The target is a Holliday junction resolvase from Bacillota.

Target sequence: MVEFTIHGELPNLNEIIAVSKKHWSSYSRMKKTYTHLVKLHARNLPKIEQADFEITWYCKDRRQDKDNVIAGQKFIFDGLVDAGVLINDGWSQIGDIKHTFEVDKKNPRVEVRIEEVS

Starting nanobody, numbered sequentially along the chain: QVQLVESGGGSVQAGGSLRLSCAASGYVFAITLLGWFRQAPGKEREGVAALNTFLDTTYYADSVKGRFTVSLDNAKNTVYLQMNSLKPEDTALYYCAAKIGGAGDPLDPDDYVYWGQGTQVTVSA

The predicted pose of the binder on its target:
Amino acid sequence: MVEFTIHGELPNLNEIIAVSKKHWSSYSRMKKTYTHLVKLHARNLPKIEQADFEITWYCKDRRQDKDNVIAGQKFIFDGLVDAGVLINDGWSQIGDIKHTFEVDKKNPRVEVRIEEVS
Amino acid sequence: QVQLVESGGGSVQAGGSLRLSCAASGYVFAITLLGWFRQAPGKEREGVAALNTFLDTTYYADSVKGRFTVSLDNAKNTVYLQMNSLKPEDTALYYCAAKIGGAGDPLDPDDYVYWGQGTQVTVSA
Repeated sequence: MVEFTIHGELPNLNEIIAVSKKHWSSYSRMKKTYTHLVKLHARNLPKIEQADFEITWYCKDRRQDKDNVIAGQKFIFDGLVDAGVLINDGWSQIGDIKHTFEVDKKNPRVEVRIEEVS
Repeated sequence: QVQLVESGGGSVQAGGSLRLSCAASGYVFAITLLGWFRQAPGKEREGVAALNTFLDTTYYADSVKGRFTVSLDNAKNTVYLQMNSLKPEDTALYYCAAKIGGAGDPLDPDDYVYWGQGTQVTVSA
């Protein structure tokens, strides 16, 4: 069992859409930025062949819908692939994904728990 | 993760101008919002001006529109607040603040995570 924390928040679905509609280069920069942020937080993790994931979203408050928040998982898996933790983000590497939600006004963050599948 | 250091505060007479600077370091590449806030004695901290780095949009409180301008120098990782036509009501401690991800409300101080120490601005009648 392996875990890491991403400090801060990841872009939600509405933000991804808004930036995508502005210009393709703006979205490309957002994707690179948050993929890199995740990679930095995952840089010391071992290579994992296949795993189940539990992602706990510590939101600042409850104003964002949960389905909007979980769009940010895109950057989590992109970052794990870019860090070399996963070879890719396909069906063979990613098992079940469980999302849980908490409120932490002073320390918003994303905690990722990775359970290797034997 | 992000450190912010304000400078440029001081005393000026009404009608004058000041430019505040906020140097950012750390995970600056991931900042979505940069904002300026102020707090006068006995009052709550309020949003003054902000920018969203991915949308390239700026936001201003109604009380400062047309007088204040927020801008960003990406090469220096420094955000500026140009304050013109200053009034005694602008007297406050001014803070720079930043947020990584999740844009939220640009002028709500509760949406920001990283804060500078503040720089005092005093406007005499």

Every structure and binding outcome here is a computed prediction, and nothing has been measured.

## Variant 1: CDR2 and CDR3

Problem: Do the binder changes p.Leu55Gly and p.Gly102Glu enhance predicted affinity over the starting design?

Solution: No, it is greatly diminished, and the variant has no reliable modelled pose. Glycine removes the leucine side chain that rests on the target's helical Ala18, Val19 and Lys22. Binder Gly102 hydrogen-bonds through its backbone to target Glu15, so glutamate there could bring crowding and repulsion. Either change may be responsible.

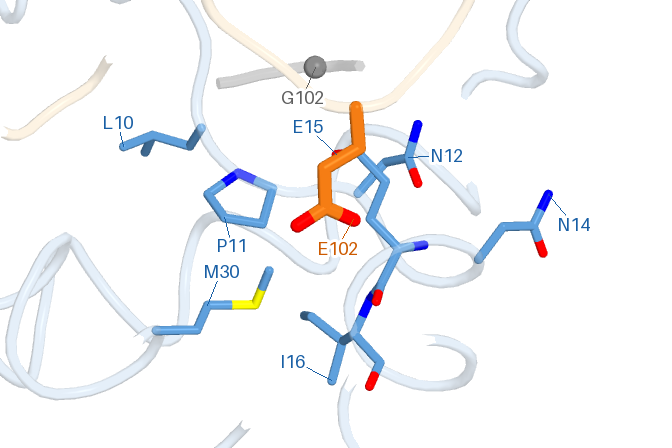
p.Gly102Glu laid onto the earlier pose near target Leu10, Glu15 and Met30, with the old residue gray, the new one orange and the target blue. Each close-up shows one of several predicted models, with close polar atoms joined by dashes; the discussion ignores those that don't recur across predictions.

## Variant 2: CDR3

Problem: What verdict would you give p.Asp110Glu for binding the target?

Solution: Neutral; predicted binding is about flat. Both acids form a salt bridge with target Lys105, whose flexible side chain probably accommodates the extra length. The starting design stays.

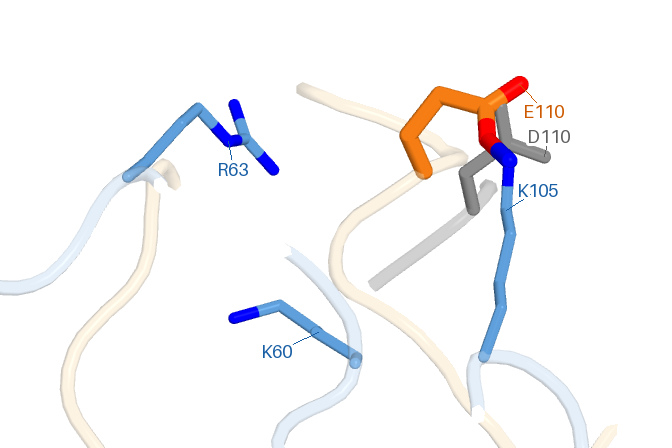
p.Asp110Glu with target Lys60, Arg63 and Lys105.

## Variant 3: CDR1 and CDR3

Problem: Any binding penalty from p.Ile31Phe with p.Asp111Ser?

Solution: None; the prediction is a large bonus, and both changes are kept. Binder Ile31 has no steady contact, while phenylalanine grazes target Tyr34. Binder Asp111 bridges to target Lys60 but also sits near the like-charged Asp61. Serine gives up both attraction and repulsion, only brushing Lys60 and Arg63.

Elsewhere, binder Tyr27 replaces Gln1 against target His7 and gains a hydrogen bond to His41, while binder Asp56 pairs with target Arg29. Charge relief and a resettled interface may both help, but neither change is tested alone.

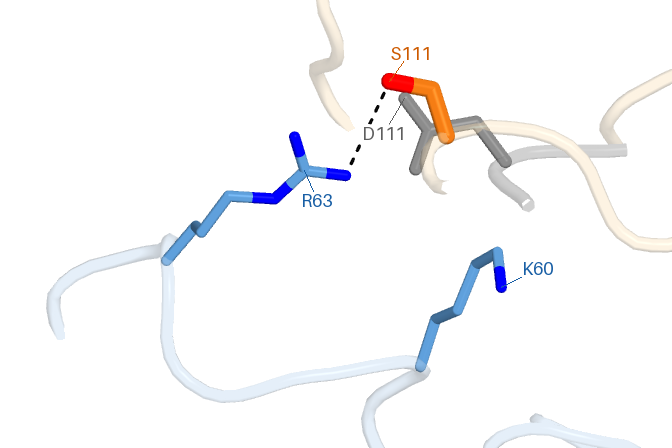
p.Asp111Ser with target Lys60 and Arg63.

## Variant 4: CDR1

Problem: Does p.Thr32Ser enhance predicted affinity over the best design so far?

Solution: Yes, it is enhanced, and Ser32 is carried forward. Threonine hydrogen-bonds to target Tyr34, whereas serine, one methyl group smaller, makes only slight contact. The contacts do not explain the gain.

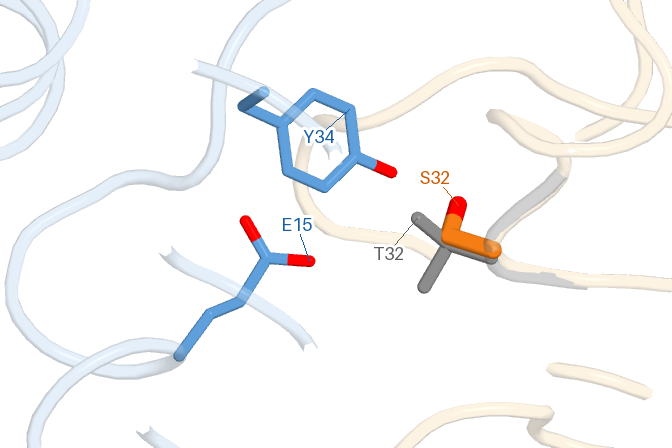
p.Thr32Ser with target Glu15 and Tyr34.

## Variant 5: CDR1 and CDR2

Problem: How would you judge p.Phe29Ile with p.Leu55Arg for binding?

Solution: Very unfavourable; predicted binding falls sharply, and no placement is trustworthy. Binder Phe29 lies across the target helix bearing Thr33, His36, Leu37 and Leu40, which the smaller, branched isoleucine may cover poorly. Arginine at 55 puts a positive charge where leucine meets target Ala18, Val19 and Lys22. Both could hurt, and both are dropped.

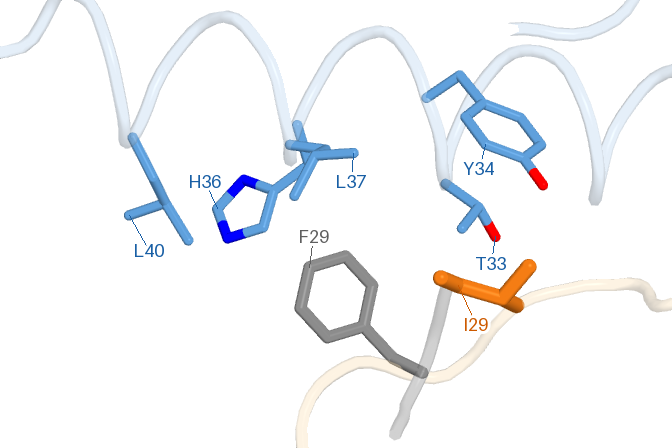
p.Phe29Ile with target Thr33, His36, Leu37 and Leu40.

## Variant 6: CDR2

Problem: Is there a binding penalty from p.Leu55Asp?

Solution: Yes, a penalty is predicted, so leucine stays. Aspartate forms a salt bridge with target Lys22 but loses the packing on Ala18 and Val19. The backbone hydrogen bond between binder Gly102 and target Leu10 also disappears. The new charge pair apparently cannot repay the lost hydrophobic contact.

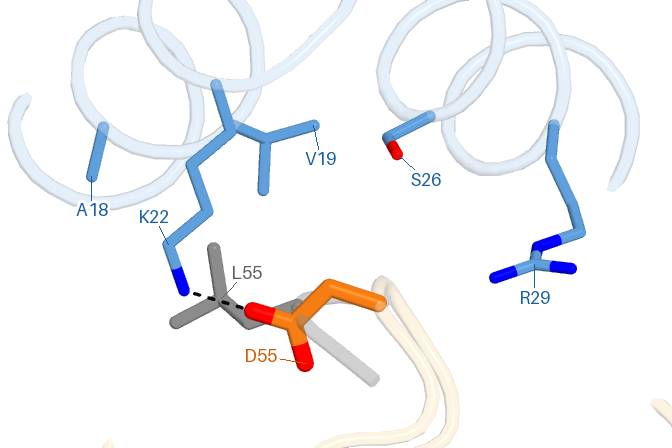
p.Leu55Asp with target Ala18, Val19 and Lys22.

## Variant 7: CDR1 and CDR3

Problem: Does p.Ser32Thr with p.Val113Asp show enhanced affinity over the best design so far?

Solution: No, predicted affinity is greatly diminished, and neither is kept. Threonine restores the hydrogen bond to target Tyr34 but undoes an earlier gain. Binder Val113 nestles against target Lys60 and Pro108; aspartate trades that for a salt bridge to Lys60 and an unwelcome approach to acidic Glu9.

Binder Asp56 shifts from target Arg29 to Lys22, and binder Tyr27 leaves target His7. The drop exceeds the earlier difference at position 32, suggesting that aspartate adds its own cost.

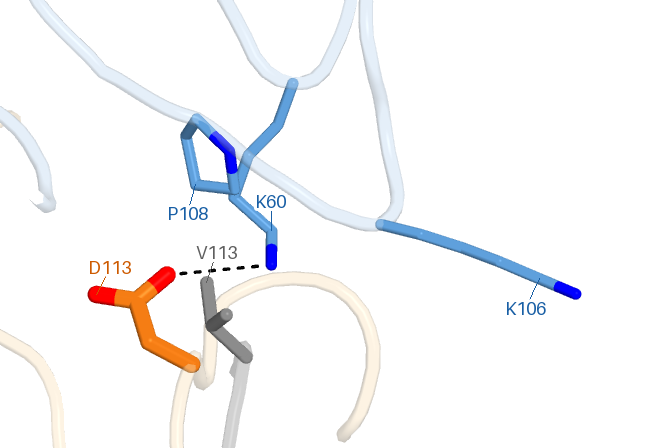
p.Val113Asp with target Lys60, Lys106 and Pro108.

## Variant 8: CDR1 and CDR3

Problem: What is your verdict on p.Tyr27Gln with p.Ile100Pro?

Solution: Strongly unfavourable; modelled binding goes far down, and both are discarded. Binder Tyr27 spans target His7, Leu37 and His41, while glutamine only skims His7. Binder Phe29 also slips off target Thr33, His36 and Leu37 toward His7.

Proline at 100 still touches target Gly8 and gains a backbone hydrogen bond to Tyr34. However, it loses isoleucine's backbone-to-backbone bond with target Glu9, plausibly because proline has no amide hydrogen. The two effects cannot be separated here.

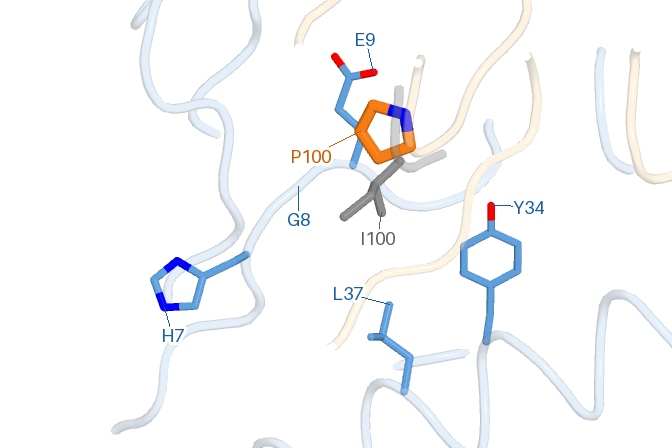
p.Ile100Pro with target Gly8, Glu9 and Tyr34.

## Variant 9: CDR1 and CDR3

Problem: Do p.Tyr27Asn and p.Tyr114Asn carry a binding penalty?

Solution: Yes, a large predicted one, with the pose left uncertain. Both tyrosines stay. Small, polar asparagine probably cannot replace the ring at 27 against target His7, Leu37 and His41. Binder Tyr114 has only a glancing contact with target Gly8, though it could also support its own loop.

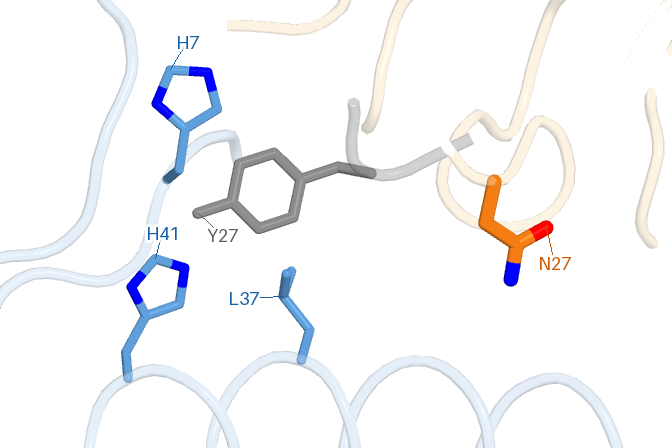
p.Tyr27Asn laid onto the earlier pose, with target His7, Leu37 and His41.

## Variant 10: CDR1

Problem: Is predicted affinity enhanced by p.Phe31Trp?

Solution: No, it is diminished, so phenylalanine remains. Its faint contact with target Tyr34 vanishes, and tryptophan finds no lasting partner. So small a loss explains little, though the bulkier ring might disturb CDR1.

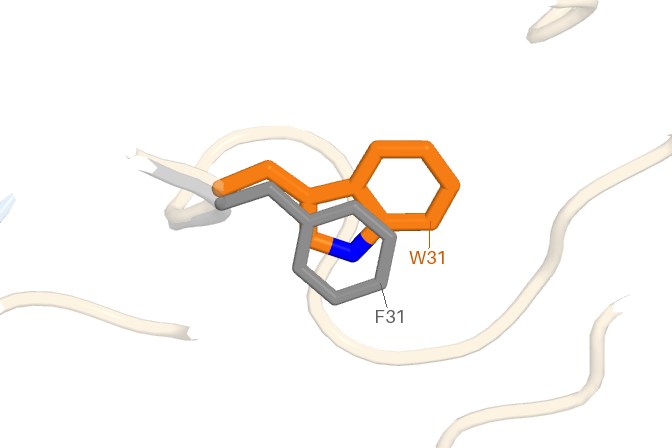
p.Phe31Trp, with no target residue close enough to draw.

## Variant 11: CDR1

Problem: How would you rate p.Tyr27Gly for binding the target?

Solution: Very unfavourable; expected binding drops steeply, and tyrosine is retained. Glycine loses the contacts with target His7, Leu37 and His41. Binder Ala30 gains packing on target Tyr34, but binder Phe29 again comes away from Thr33, His36 and Leu37. Because this is a single change, it suggests that Tyr27 both grips the target and holds Phe29 in place.

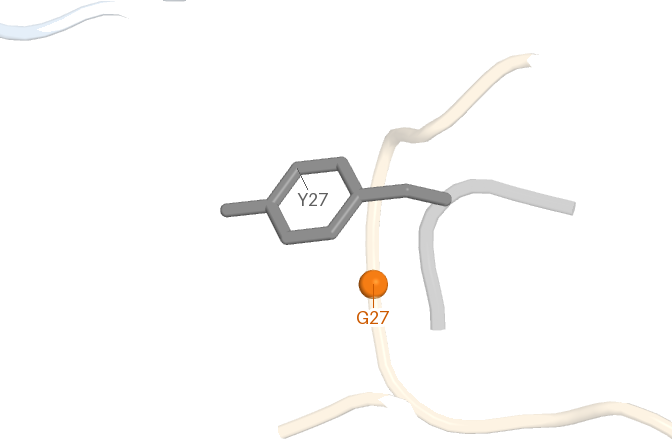
p.Tyr27Gly, with the old binder laid onto the new pose and no target residue close enough to draw.

## Variant 12: CDR2

Problem: Any binding penalty from p.Leu55Ala?

Solution: Yes, the model predicts one, and leucine stays. Alanine keeps the backbone hydrogen bond to target Lys22, and binder Thr57 adds another, but the packing on target Ala18, Val19 and Lys22 is gone. Together with the aspartate result, this points to hydrophobic reach as what position 55 supplies.

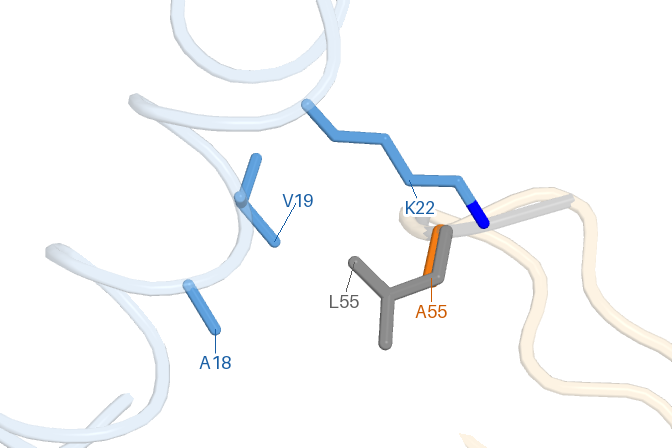
p.Leu55Ala with target Ala18, Val19 and Lys22.

## Variant 13: CDR1 and CDR3

Problem: Does p.Phe29Ile with p.Gly101Thr raise predicted affinity over the best design so far?

Solution: No, it is much diminished, with no dependable pose, and neither is adopted. Isoleucine again removes the ring from the target's Leu37 helix. Binder Gly101 hydrogen-bonds through its backbone to target Tyr34, and a branched threonine may not fit so close. Isoleucine at 29 is suspect, but it is never tested alone.

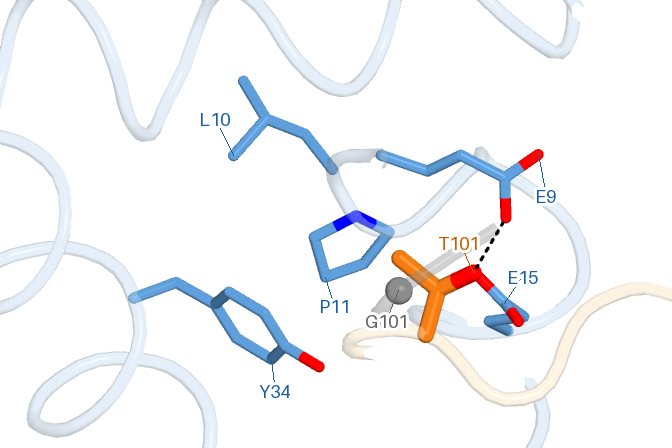
p.Gly101Thr with target Glu9, Leu10, Glu15 and Tyr34.

## Variant 14: CDR2 and CDR3

Problem: What verdict would you give p.Phe54Asp with p.Ala103Met?

Solution: Strongly unfavourable; predicted binding plunges, and the model cannot place the binder with confidence. Both are dropped. Binder Phe54 packs against target Arg29, Met30, Thr33 and Tyr34, a largely nonpolar surface that probably suits a small acid poorly. Methionine adds bulk where binder Ala103 touches target Gln64 and hydrogen-bonds through its backbone to Glu15. Its share of the loss is unknown.

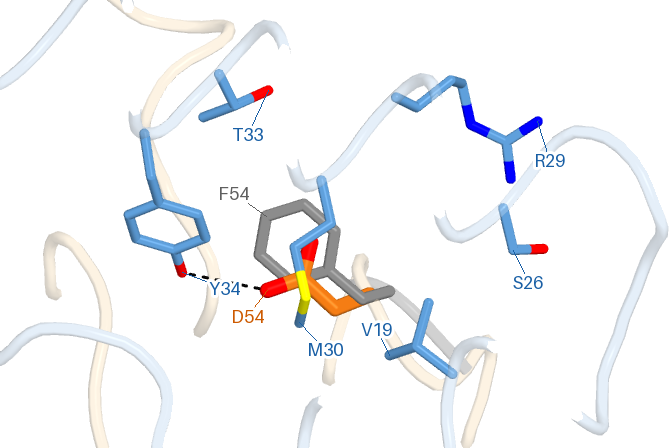
p.Phe54Asp with target Arg29, Met30, Thr33 and Tyr34.

## Variant 15: CDR3

Problem: Is there a binding cost to p.Lys99Arg with p.Ala103Leu?

Solution: None is predicted, and no bonus either, so the best design so far stands. Arginine keeps lysine's salt bridge to target Glu9 and adds contact with Lys60. Leucine packs on target Asn14 and Glu15 in place of alanine's Gln64 contact and Glu15 hydrogen bond, while binder Gly102 loses its bond to target Leu10. Gains and losses may cancel. Since bulk can be tolerated at 103, p.Phe54Asp looks the likelier cause of the previous drop.

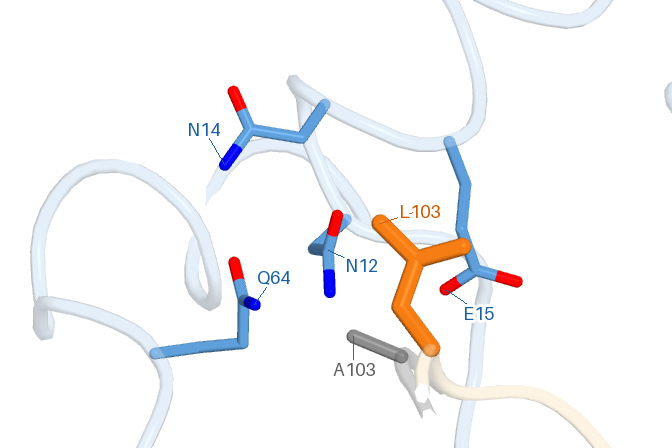
p.Ala103Leu with target Asn14, Glu15 and Gln64.

## Variant 16: CDR2 and CDR3

Problem: Do p.Thr53Ile and p.Tyr112Pro enhance predicted affinity?

Solution: No, it is comparable, and neither is carried forward. Isoleucine loses threonine's backbone hydrogen bond to target Arg29 and merely brushes that residue. Tyrosine and proline at 112 both just graze target Lys60. Neither binder side chain seems to bear much load.

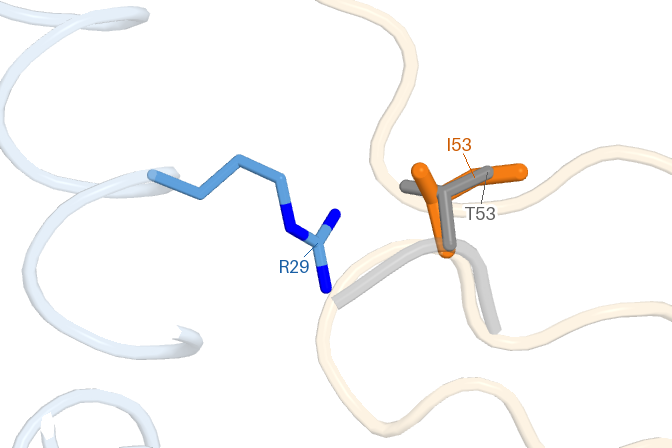
p.Thr53Ile with target Arg29.

## Variant 17: CDR2 and CDR3

Problem: How would you judge p.Asn52His with p.Gly104Thr for binding?

Solution: Favourable; predicted binding goes up, and both are kept. Neither original residue has a steady target contact. Histidine now hydrogen-bonds to target Glu15, and threonine lightly touches target Arg63 and Gln64. Binder Asp105 gains a salt bridge with target Arg63, and binder Lys99 packs on target Lys60, though binder Ala30 leaves target Leu37. The added polar contacts plausibly help, but the credit cannot be divided.

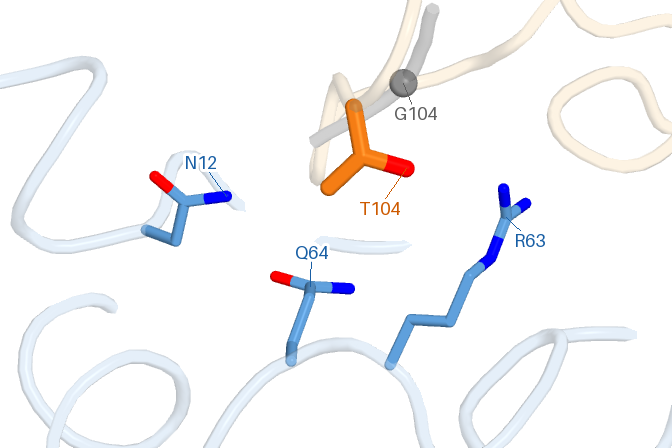
p.Gly104Thr with target Asn12, Arg63 and Gln64.

## What the target wants

The best design overall carries p.Ile31Phe, p.Thr32Ser, p.Asn52His, p.Gly104Thr and p.Asp111Ser. It is predicted to bind far better than the start, with a confidently modelled interface.

Final sequence: QVQLVESGGGSVQAGGSLRLSCAASGYVFAFSLLGWFRQAPGKEREGVAALHTFLDTTYYADSVKGRFTVSLDNAKNTVYLQMNSLKPEDTALYYCAAKIGGATDPLDPDSYVYWGQGTQVTVSA

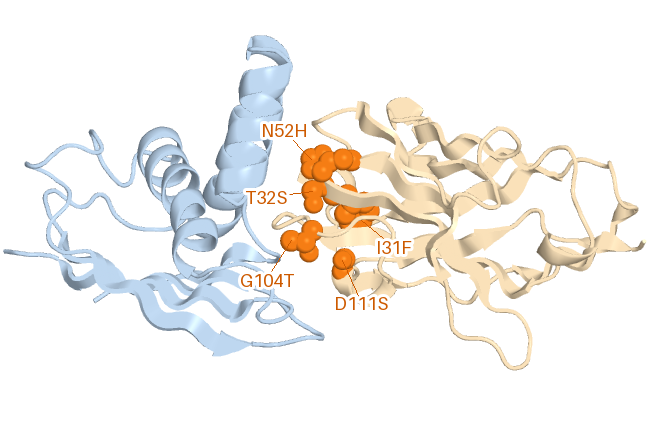
The final complex, with the target pale blue, the binder pale orange and side chains that differ from the start as orange spheres.

The predictions favour large hydrophobic side chains against the target's helices. Binder Tyr27 covers target His7, Leu37 and His41, and binder Leu55 covers target Ala18 and Val19; single changes support both. Binder Phe29, on the Leu37 helix, and Phe54, against target Met30 and Tyr34, also appear to need their rings, though that evidence comes from paired changes. Nearby, the models prefer serine to threonine at binder position 32 and phenylalanine to tryptophan at 31.

Along the target's loops, they favour preserving the backbone hydrogen bonds from binder residues 100, 102 and 103 to target Glu9, Leu10 and Glu15, with the glycines at 101 and 102 best left alone. Polar partners complete the interface: binder Lys99 for target Glu9, His52 for Glu15, Asp56 for Arg29, and Asp105, Asp108 and Ser111 for Arg63.

The predictions argue against shrinking the hydrophobic anchors or trading their packing for a salt bridge, as at binder positions 55 and 113. They also suggest avoiding acids near target Glu9 or Asp61, even when Lys60 offers a partner.